Design review of a nanobody against a gammaproteobacterial cysteine methyltransferase

The starting design is a 126-residue nanobody (VHH) that sits against a helix and neighbouring loops of a cysteine methyltransferase from Gammaproteobacteria, using CDR2, CDR3 and part of its framework.

Target sequence: MDNISSEERLYTALASVPIGTIIAYGELASAAGLPGRARWVGRILSQLPSDTQLPWHRVTNAQRRISFPLGSDRFFEQSARLQREGLQISSTGKVSLPN

Starting design: QVQLVESGGGLVQAGGSLRLSCAASGLTLSDSPVAWFRRAPGKEREFVAAIFNPDDTTYYADSVKGRFTISRDHAKNTVSLQMNSLRPEDTAVYYCAARAFDSSLRGSSNDYFDYWGQGTRVTVSA

Predicted starting complex, target first:
């Protein structure tokens, strides 16, 4: 029962983030039972394969911004996925809920 | 098949303006994210501007903000880049790129954009 790895805890927490919502890296770390591990979370999510089914696109920084560099492939992919889920993305990468 | 064709490049004096156009066949640009990239001699290709559907949200590299404007013409199936206040540093080959709307046409690579034009050369003289 308590032999679940940190990565498995992270993946379980991430899989639970609903469509059309967002969570910050630090909030996700806490939800996974790993408070203070926000940088580790960011590193693990950056290493996910391109065909992953995990909703990594629902994770933003604490200011609700996409953390990937503007103009990068990951920035565009995350933006597109969030928009398909009904979220609004500003020209600077700020994510807004529809209401 | 899908083809993207850039036009509007040329030689211009610093401070001048050019308007680039990207036309597509086999792809509806109004339904697709579209971006402009550029490659200067001896440098890596860099992002310039993008326009995303459905809200036509625009993105600009810091180096071009306030000088360049990206826009769509849905009737003509084109995307344009208006380039004002041009500088010698803007000298590059400019490429149009588009994301396939149909997910079955996307590759498994990490590249977001599926289709690229051959480029149009812009030279800005001092």
């Amino acid at each position: 029962m308590d032999n679940i790895s940190s990565e498995e805890r992270l993946y379980t927490a991430l899989a639970s983030v609903p469509i059309g919502t967002i969570i910050a890296y630090g909030e996700l770390a806490s939800a996974a039972g790993l408070p203070g591990r926000a940088r580790w979370v960011g590193r693990i999510l950056s290493q996910l394969p391109s065909d992953t089914q995990l909703p990594w696109h629902r994770v933003t920084n604490a200011q609700r911004r996409i953390s990937f560099p503007l103009g990068s492939d990951r920035f565009f992919e995350q933006s597109a996925r969030l928009q398909r889920e009904g979220l609004q993305i500003s020209s600077t990468g700020k994510v807004s809920l529809p209401n | 098949q899908v083809q993207l064709v850039e036009s509007g490049g040329g030689l211009v004096q610093a401070g001048g303006s050019l308007r680039l156009s990207c036309a597509a066949s086999g792809l509806t640009l109004s339904d697709s994210p579209v971006a402009w990239f550029r490659r200067a001699p001896g440098k890596e290709r860099e992002f310039v501007a993008a326009i995303f559907n459905p809200d036509d949200t625009t993105y600009y590299a810091d180096s071009v903000k306030g000088r360049f404007t990206i826009s769509r013409d849905h009737a003509k199936n084109t995307v344009s880049l208006q380039m004002n206040s041009l500088r010698p540093e803007d000298t590059a080959v400019y490429y149009c790129a588009a994301r396939a709307f149909d997910s079955s046409l996307r590759g498994s690579s990490n590249d977001y954009f599926d289709y690229w034009g051959q480029g149009t050369r812009v030279t800005v003289s001092a």

Numbering is sequential along each chain and follows no antibody scheme. Target Phe76 lies at the centre of the site, surrounded by binder Phe47 from the framework, Ala50 and Phe52 from CDR2, and Tyr112 and Phe113 from CDR3. To one side, binder Tyr59 rests against target Leu70, Phe75 and Ser91. Binder Arg99 forms a salt bridge with target Glu77, while binder Asp111 sits near the like-charged target Asp73.

Every structure here, and every gain, loss or neutral effect, is a computational estimate rather than a measurement. Each candidate makes edits to the baseline, the best binder up to that point.

1. The pair p.Tyr59Glu/p.Tyr112Asn is predicted to diminish binding sharply. In the baseline, binder Tyr59 covers target Leu70, Phe75 and Ser91, and binder Tyr112 lies along target Asp73, Phe76 and Glu77. With both rings replaced by smaller polar groups, the nanobody cannot be placed reliably. Lost packing is a likely cause, though this candidate cannot apportion it between the edits.

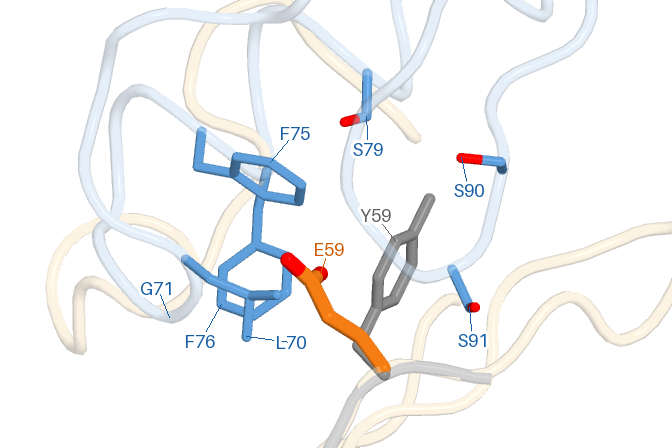
The p.Tyr59Glu edit laid onto the baseline pose, with the old side chain gray, the new one orange, and target residues including Leu70, Phe75 and Ser91 blue. Here and below, any dashes link polar atoms that lie close in one sampled model; the description keeps to bonds found in a majority of the models.

2. With p.Tyr59Gly alone, predicted affinity falls steeply. Glycine leaves no side chain at this CDR2 position to meet target Leu70, Phe75 and Ser91, and no dependable binding mode emerges. Changing this one tyrosine is enough for a large loss, probably through missing nonpolar contact and perhaps also a looser backbone.

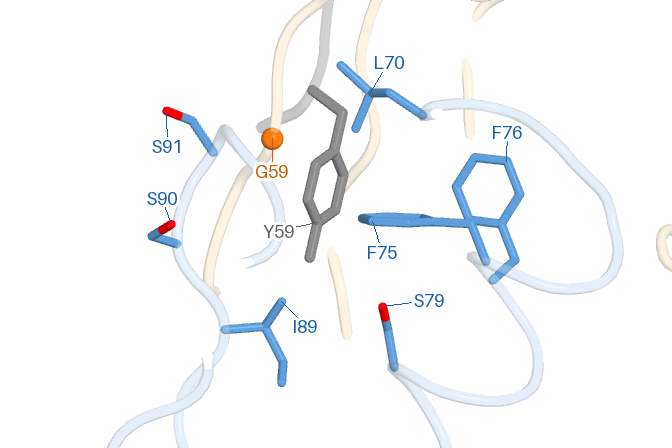
The p.Tyr59Gly edit beside target Leu70, Phe75, Phe76 and Ser91.

3. Predicted binding is greatly reduced by p.Tyr59Asn. Asparagine can form hydrogen bonds, as the tyrosine hydroxyl can, but it is shorter and offers little nonpolar surface to target Leu70 and Phe75. The binder's placement is again uncertain, which suggests that a polar group cannot stand in for the ring.

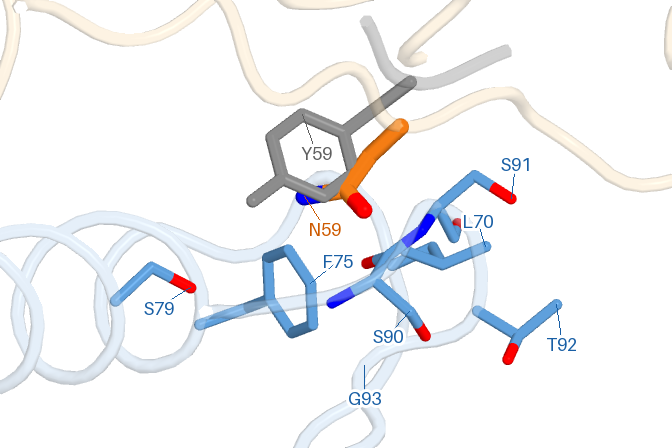
The p.Tyr59Asn edit with target Leu70, Phe75, Ser90 and Ser91.

4. The CDR2 edit p.Phe52Val is predicted to boost binding. Binder Phe52 packs against target Phe76, and the smaller, branched valine keeps that hydrophobic contact. Valine may fit more easily in the present surroundings, but the contacts do not explain the gain. This candidate becomes the baseline.

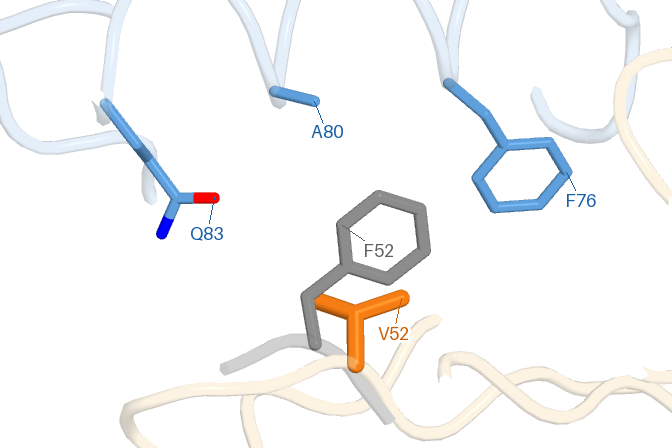
The p.Phe52Val edit near target Phe76, Ala80 and Gln83.

5. Computed binding goes down markedly with p.Tyr59Arg. Arginine has the length that glycine and asparagine lack, but it brings a flexible, charged side chain to where a flat ring meets target Leu70 and Phe75. No well-defined complex results, so reach alone appears insufficient. The baseline keeps Tyr59.

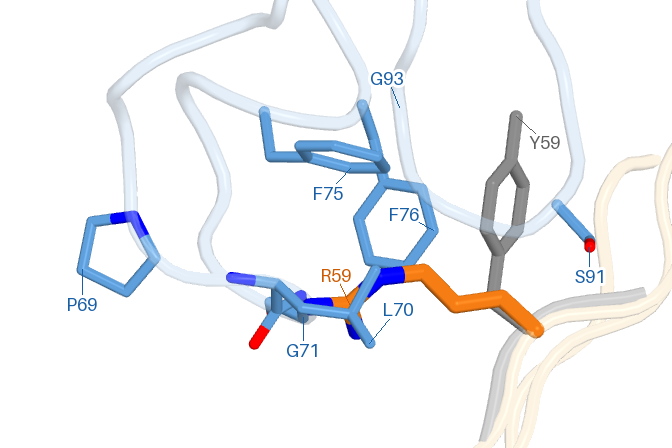
The p.Tyr59Arg edit laid onto the baseline pose, with target Leu70, Phe75 and Ser91.

6. Predicted affinity increases with p.Tyr112Phe in CDR3. The edit removes only a hydroxyl, preserving the backbone hydrogen bond to target Asp73 and the packing against target Asp73, Phe76 and Glu77. The ring now also meets target Ala80, whose methyl group plausibly suits a nonpolar ring tip. The new baseline carries both Val52 and Phe112.

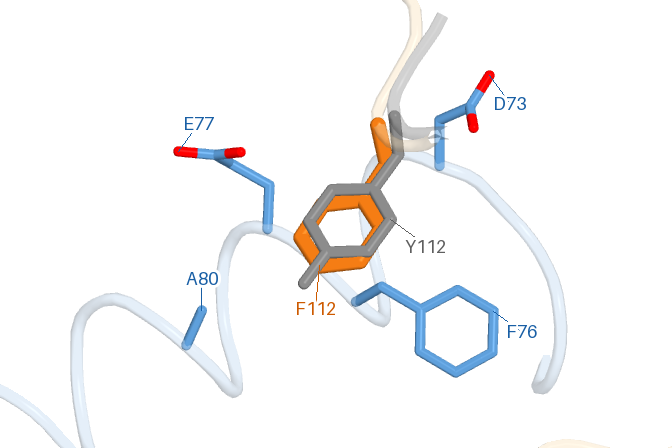
The p.Tyr112Phe edit against target Asp73, Phe76, Glu77 and Ala80.

7. With p.Asn53Gly, predicted binding is reduced. This CDR2 position only grazes target Gln83 before and after, but nearby binder Thr57 loses its contact with target Ser91. The cost may therefore be indirect, with glycine letting the loop shift. Asn53 stays in the baseline.

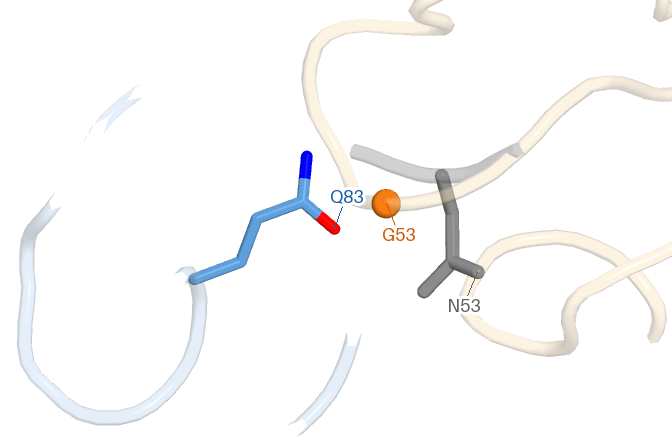
The p.Asn53Gly edit next to target Gln83.

8. The edit p.Thr57Arg brings a large decrease in predicted affinity. Binder Thr57, in CDR2, is a compact residue resting against target Ser91, and with arginine there the nanobody has no convincing position on the target. A long, charged side chain may be hard to accommodate so close to this target loop. The edit is dropped.

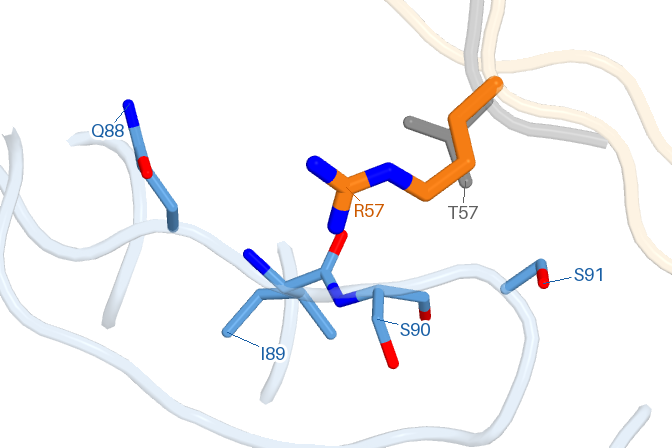
The p.Thr57Arg edit laid onto the baseline pose, with target Gln88, Ile89, Ser90 and Ser91.

9. Predicted binding is improved by p.Pro33His/p.Val52Phe. In CDR1, binder Pro33 has no lasting contact, whereas histidine brushes target Ala80 and Gln83. Binder position 52 returns to phenylalanine and still meets target Phe76. CDR3 changes too: binder Phe101 and Ser103 gain backbone hydrogen bonds to target Arg84, and binder Leu105 packs against that arginine, while the salt bridge from binder Arg99 to target Glu77 is lost. The wider hold on the helix may explain the gain, but neither edit can be credited separately. Both enter the baseline, alongside Phe112.

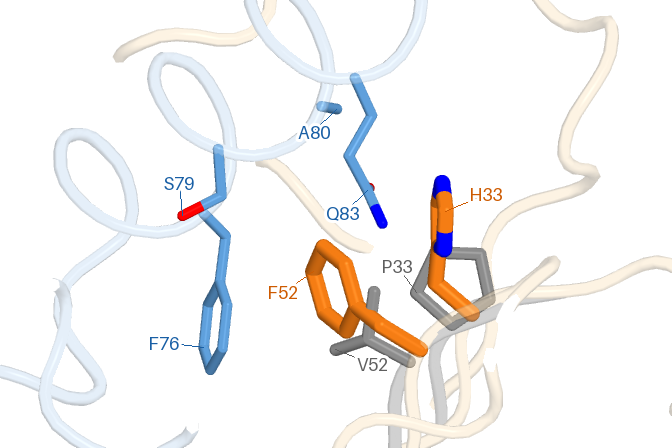
The p.Pro33His/p.Val52Phe edits with target Phe76, Ser79, Ala80 and Gln83.

10. Predicted affinity falls far below the baseline with p.Phe112Leu. Binder Phe112 spans target Asp73, Phe76, Glu77 and Ala80, about two turns of helix, and the leucine candidate cannot be positioned with confidence. Leucine is also hydrophobic, so the site seems to need the length and flat face of the ring as well.

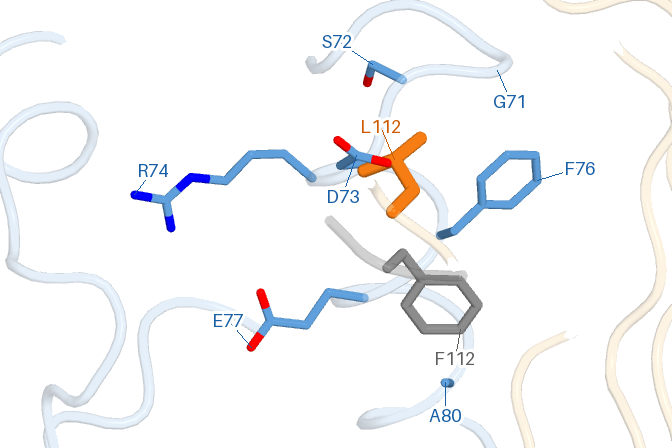
The p.Phe112Leu edit laid onto the baseline pose, with target Asp73, Phe76, Glu77 and Ala80.

11. With p.Asn110Asp in CDR3, predicted binding is essentially unchanged. Asparagine skims target Ser50 and Asp73, and aspartate skims only Asp73. Elsewhere, the salt bridge between binder Arg99 and target Glu77 returns, and binder Arg106 and Gly107 gain backbone hydrogen bonds to target Arg81 and Ser50, respectively. These bring no net benefit, possibly because the new negative charge lies near target Asp73. The baseline stands.

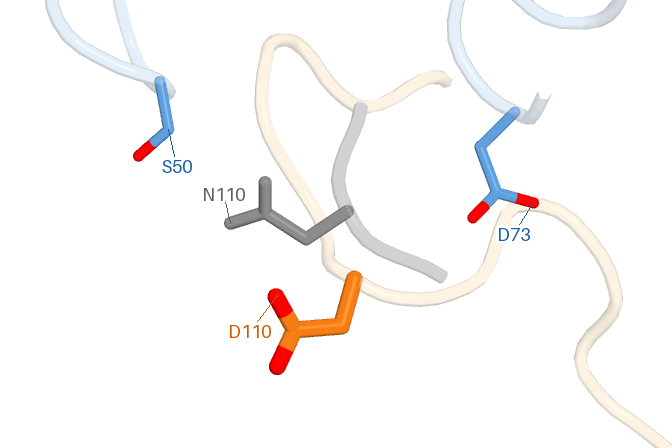
The p.Asn110Asp edit near target Ser50 and Asp73.

12. The edit p.Phe112His is predicted to diminish binding severely. Histidine keeps a flat ring, but one smaller and more polar than the phenyl group lying against target Phe76 and Ala80, and it yields no reliable bound arrangement. Read with the leucine result, this suggests that ring size and nonpolar character matter together.

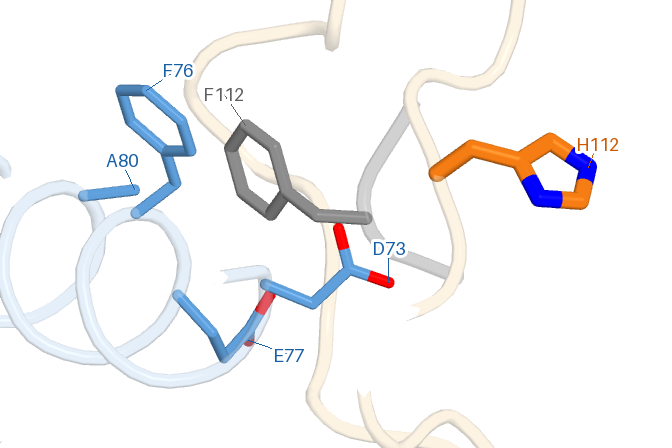
The p.Phe112His edit beside target Asp73, Phe76, Glu77 and Ala80.

13. Computed binding holds about level with p.Gly107Gln. Glycine at this CDR3 position has only a glancing contact with target Ser50. Glutamine hydrogen bonds to the backbone of target Thr52 and packs against target Thr52 and Arg81, and binder Arg99 again pairs with target Glu77. The cost of ordering and desolvating a flexible polar side chain may cancel these additions. The edit is not carried forward.

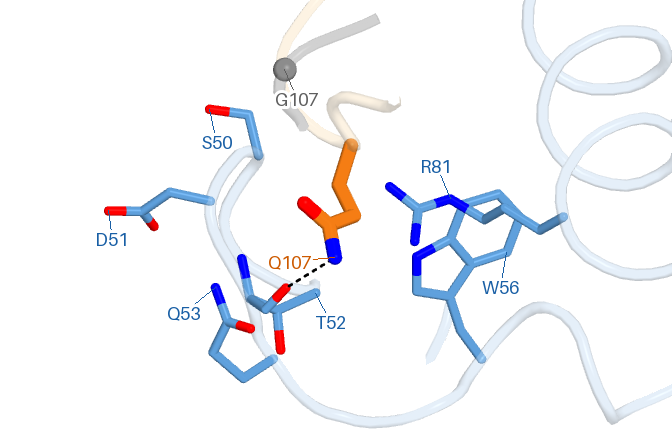
The p.Gly107Gln edit among target Ser50, Thr52, Trp56 and Arg81.

14. The edit p.Ser103Gly leaves predicted affinity about the same. Serine and glycine at this CDR3 position both make the backbone hydrogen bond to target Arg84. A main-chain interaction can outlast the removal of a side chain, which probably explains the tolerance. The baseline retains Ser103.

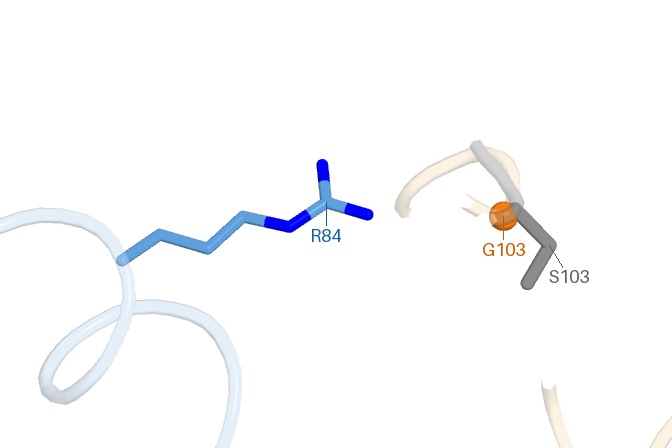
The p.Ser103Gly edit next to target Arg84.

15. With p.Asn53Asp/p.Phe112Asn, computed binding goes down sharply. One edit puts a charge at the faint contact with target Gln83, and the other removes the ring from target Asp73, Phe76, Glu77 and Ala80. No trustworthy placement remains. The leucine and histidine results make binder position 112 the likelier cause, although neither of these edits is tested alone.

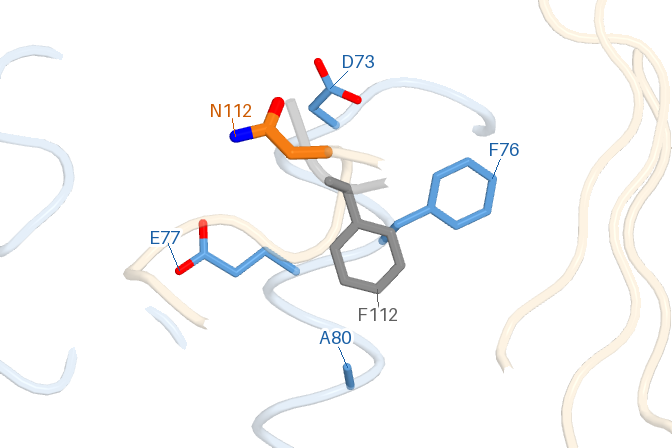
The p.Phe112Asn edit laid onto the baseline pose, with target Asp73, Phe76, Glu77 and Ala80.

16. Predicted binding is effectively unchanged by p.Thr57Val. In the current baseline, binder Thr57 touches target Ser90 and Ser91. Valine keeps the Ser91 contact, and the salt bridge from binder Arg99 to target Glu77 reappears. Valine has nearly the shape of threonine, so, given the arginine result, compact size seems to matter more than the hydroxyl. Threonine is retained.

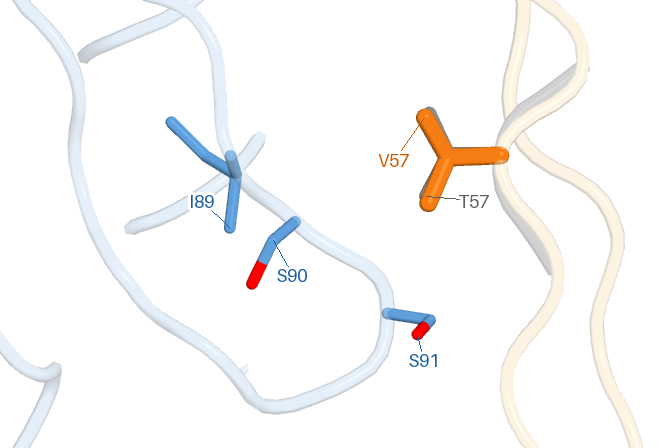
The p.Thr57Val edit beside target Ile89, Ser90 and Ser91.

17. Predicted affinity stays roughly where it is with p.Asp102Gln. Aspartate at this CDR3 position makes only marginal contact with target Arg84, whereas the glutamine residue forms a backbone hydrogen bond to it. Binder Arg99 also regains target Glu77. The aspartate forms no salt bridge with the target, which may be why its charge is dispensable. The edit is not adopted.

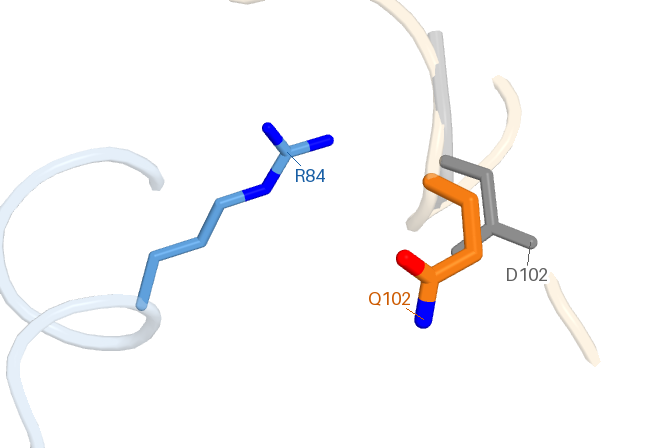
The p.Asp102Gln edit near target Arg84.

18. With p.Ser109Arg, computed binding shows no clear change. Binder Ser109, in CDR3, rests against target Arg74 and makes a backbone hydrogen bond to target Glu77. Arginine keeps that bond and reaches target Ser50, but brings its positive charge close to target Arg74. New packing and repulsion may roughly balance, and the baseline keeps serine.

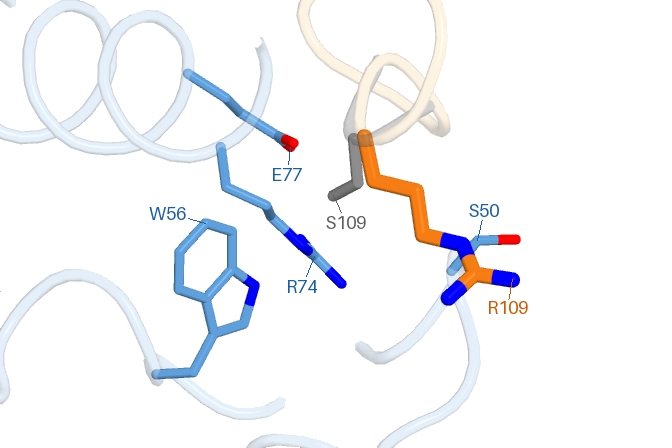
The p.Ser109Arg edit with target Ser50, Trp56, Arg74 and Glu77.

The best design overall is candidate 9. Because binder position 52 returns to phenylalanine, it differs from the start only by p.Pro33His/p.Tyr112Phe. Its predicted binding is greatly improved over the start, and its modelled interface carries moderate confidence.

Final design: QVQLVESGGGLVQAGGSLRLSCAASGLTLSDSHVAWFRRAPGKEREFVAAIFNPDDTTYYADSVKGRFTISRDHAKNTVSLQMNSLRPEDTAVYYCAARAFDSSLRGSSNDFFDYWGQGTRVTVSA

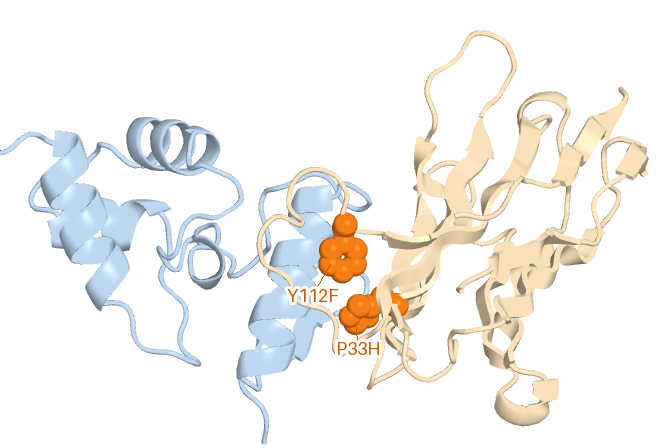
The whole final complex, with the target pale blue, the binder pale orange, and the side chains that differ from the start as orange spheres.

Against this target, the predictions favor a hydrophobic cluster around target Phe76, supplied by binder Phe47, Ala50, Phe52, Phe112 and Phe113. Binder position 112 does best with phenylalanine, ahead of tyrosine, while leucine and histidine bring large predicted losses. Binder position 59 favors tyrosine against target Leu70 and Phe75, with glycine, asparagine and arginine all far behind and other aromatic residues untested. Binder position 52 accommodates valine or phenylalanine, and the best design pairs phenylalanine with His33.

Around that core, the predictions favor a compact threonine or valine at binder position 57 and a CDR3 that follows the helix to target Arg84, using binder Leu105 and backbone hydrogen bonds. Binder positions 102, 103, 107, 109 and 110 each tolerate the one substitution tried, but extra polar contacts there, even with the binder Arg99 salt bridge restored, do not raise predicted affinity. The changes to avoid are loss of the six-membered ring at binder position 59 or 112, arginine at 57 and glycine at 53.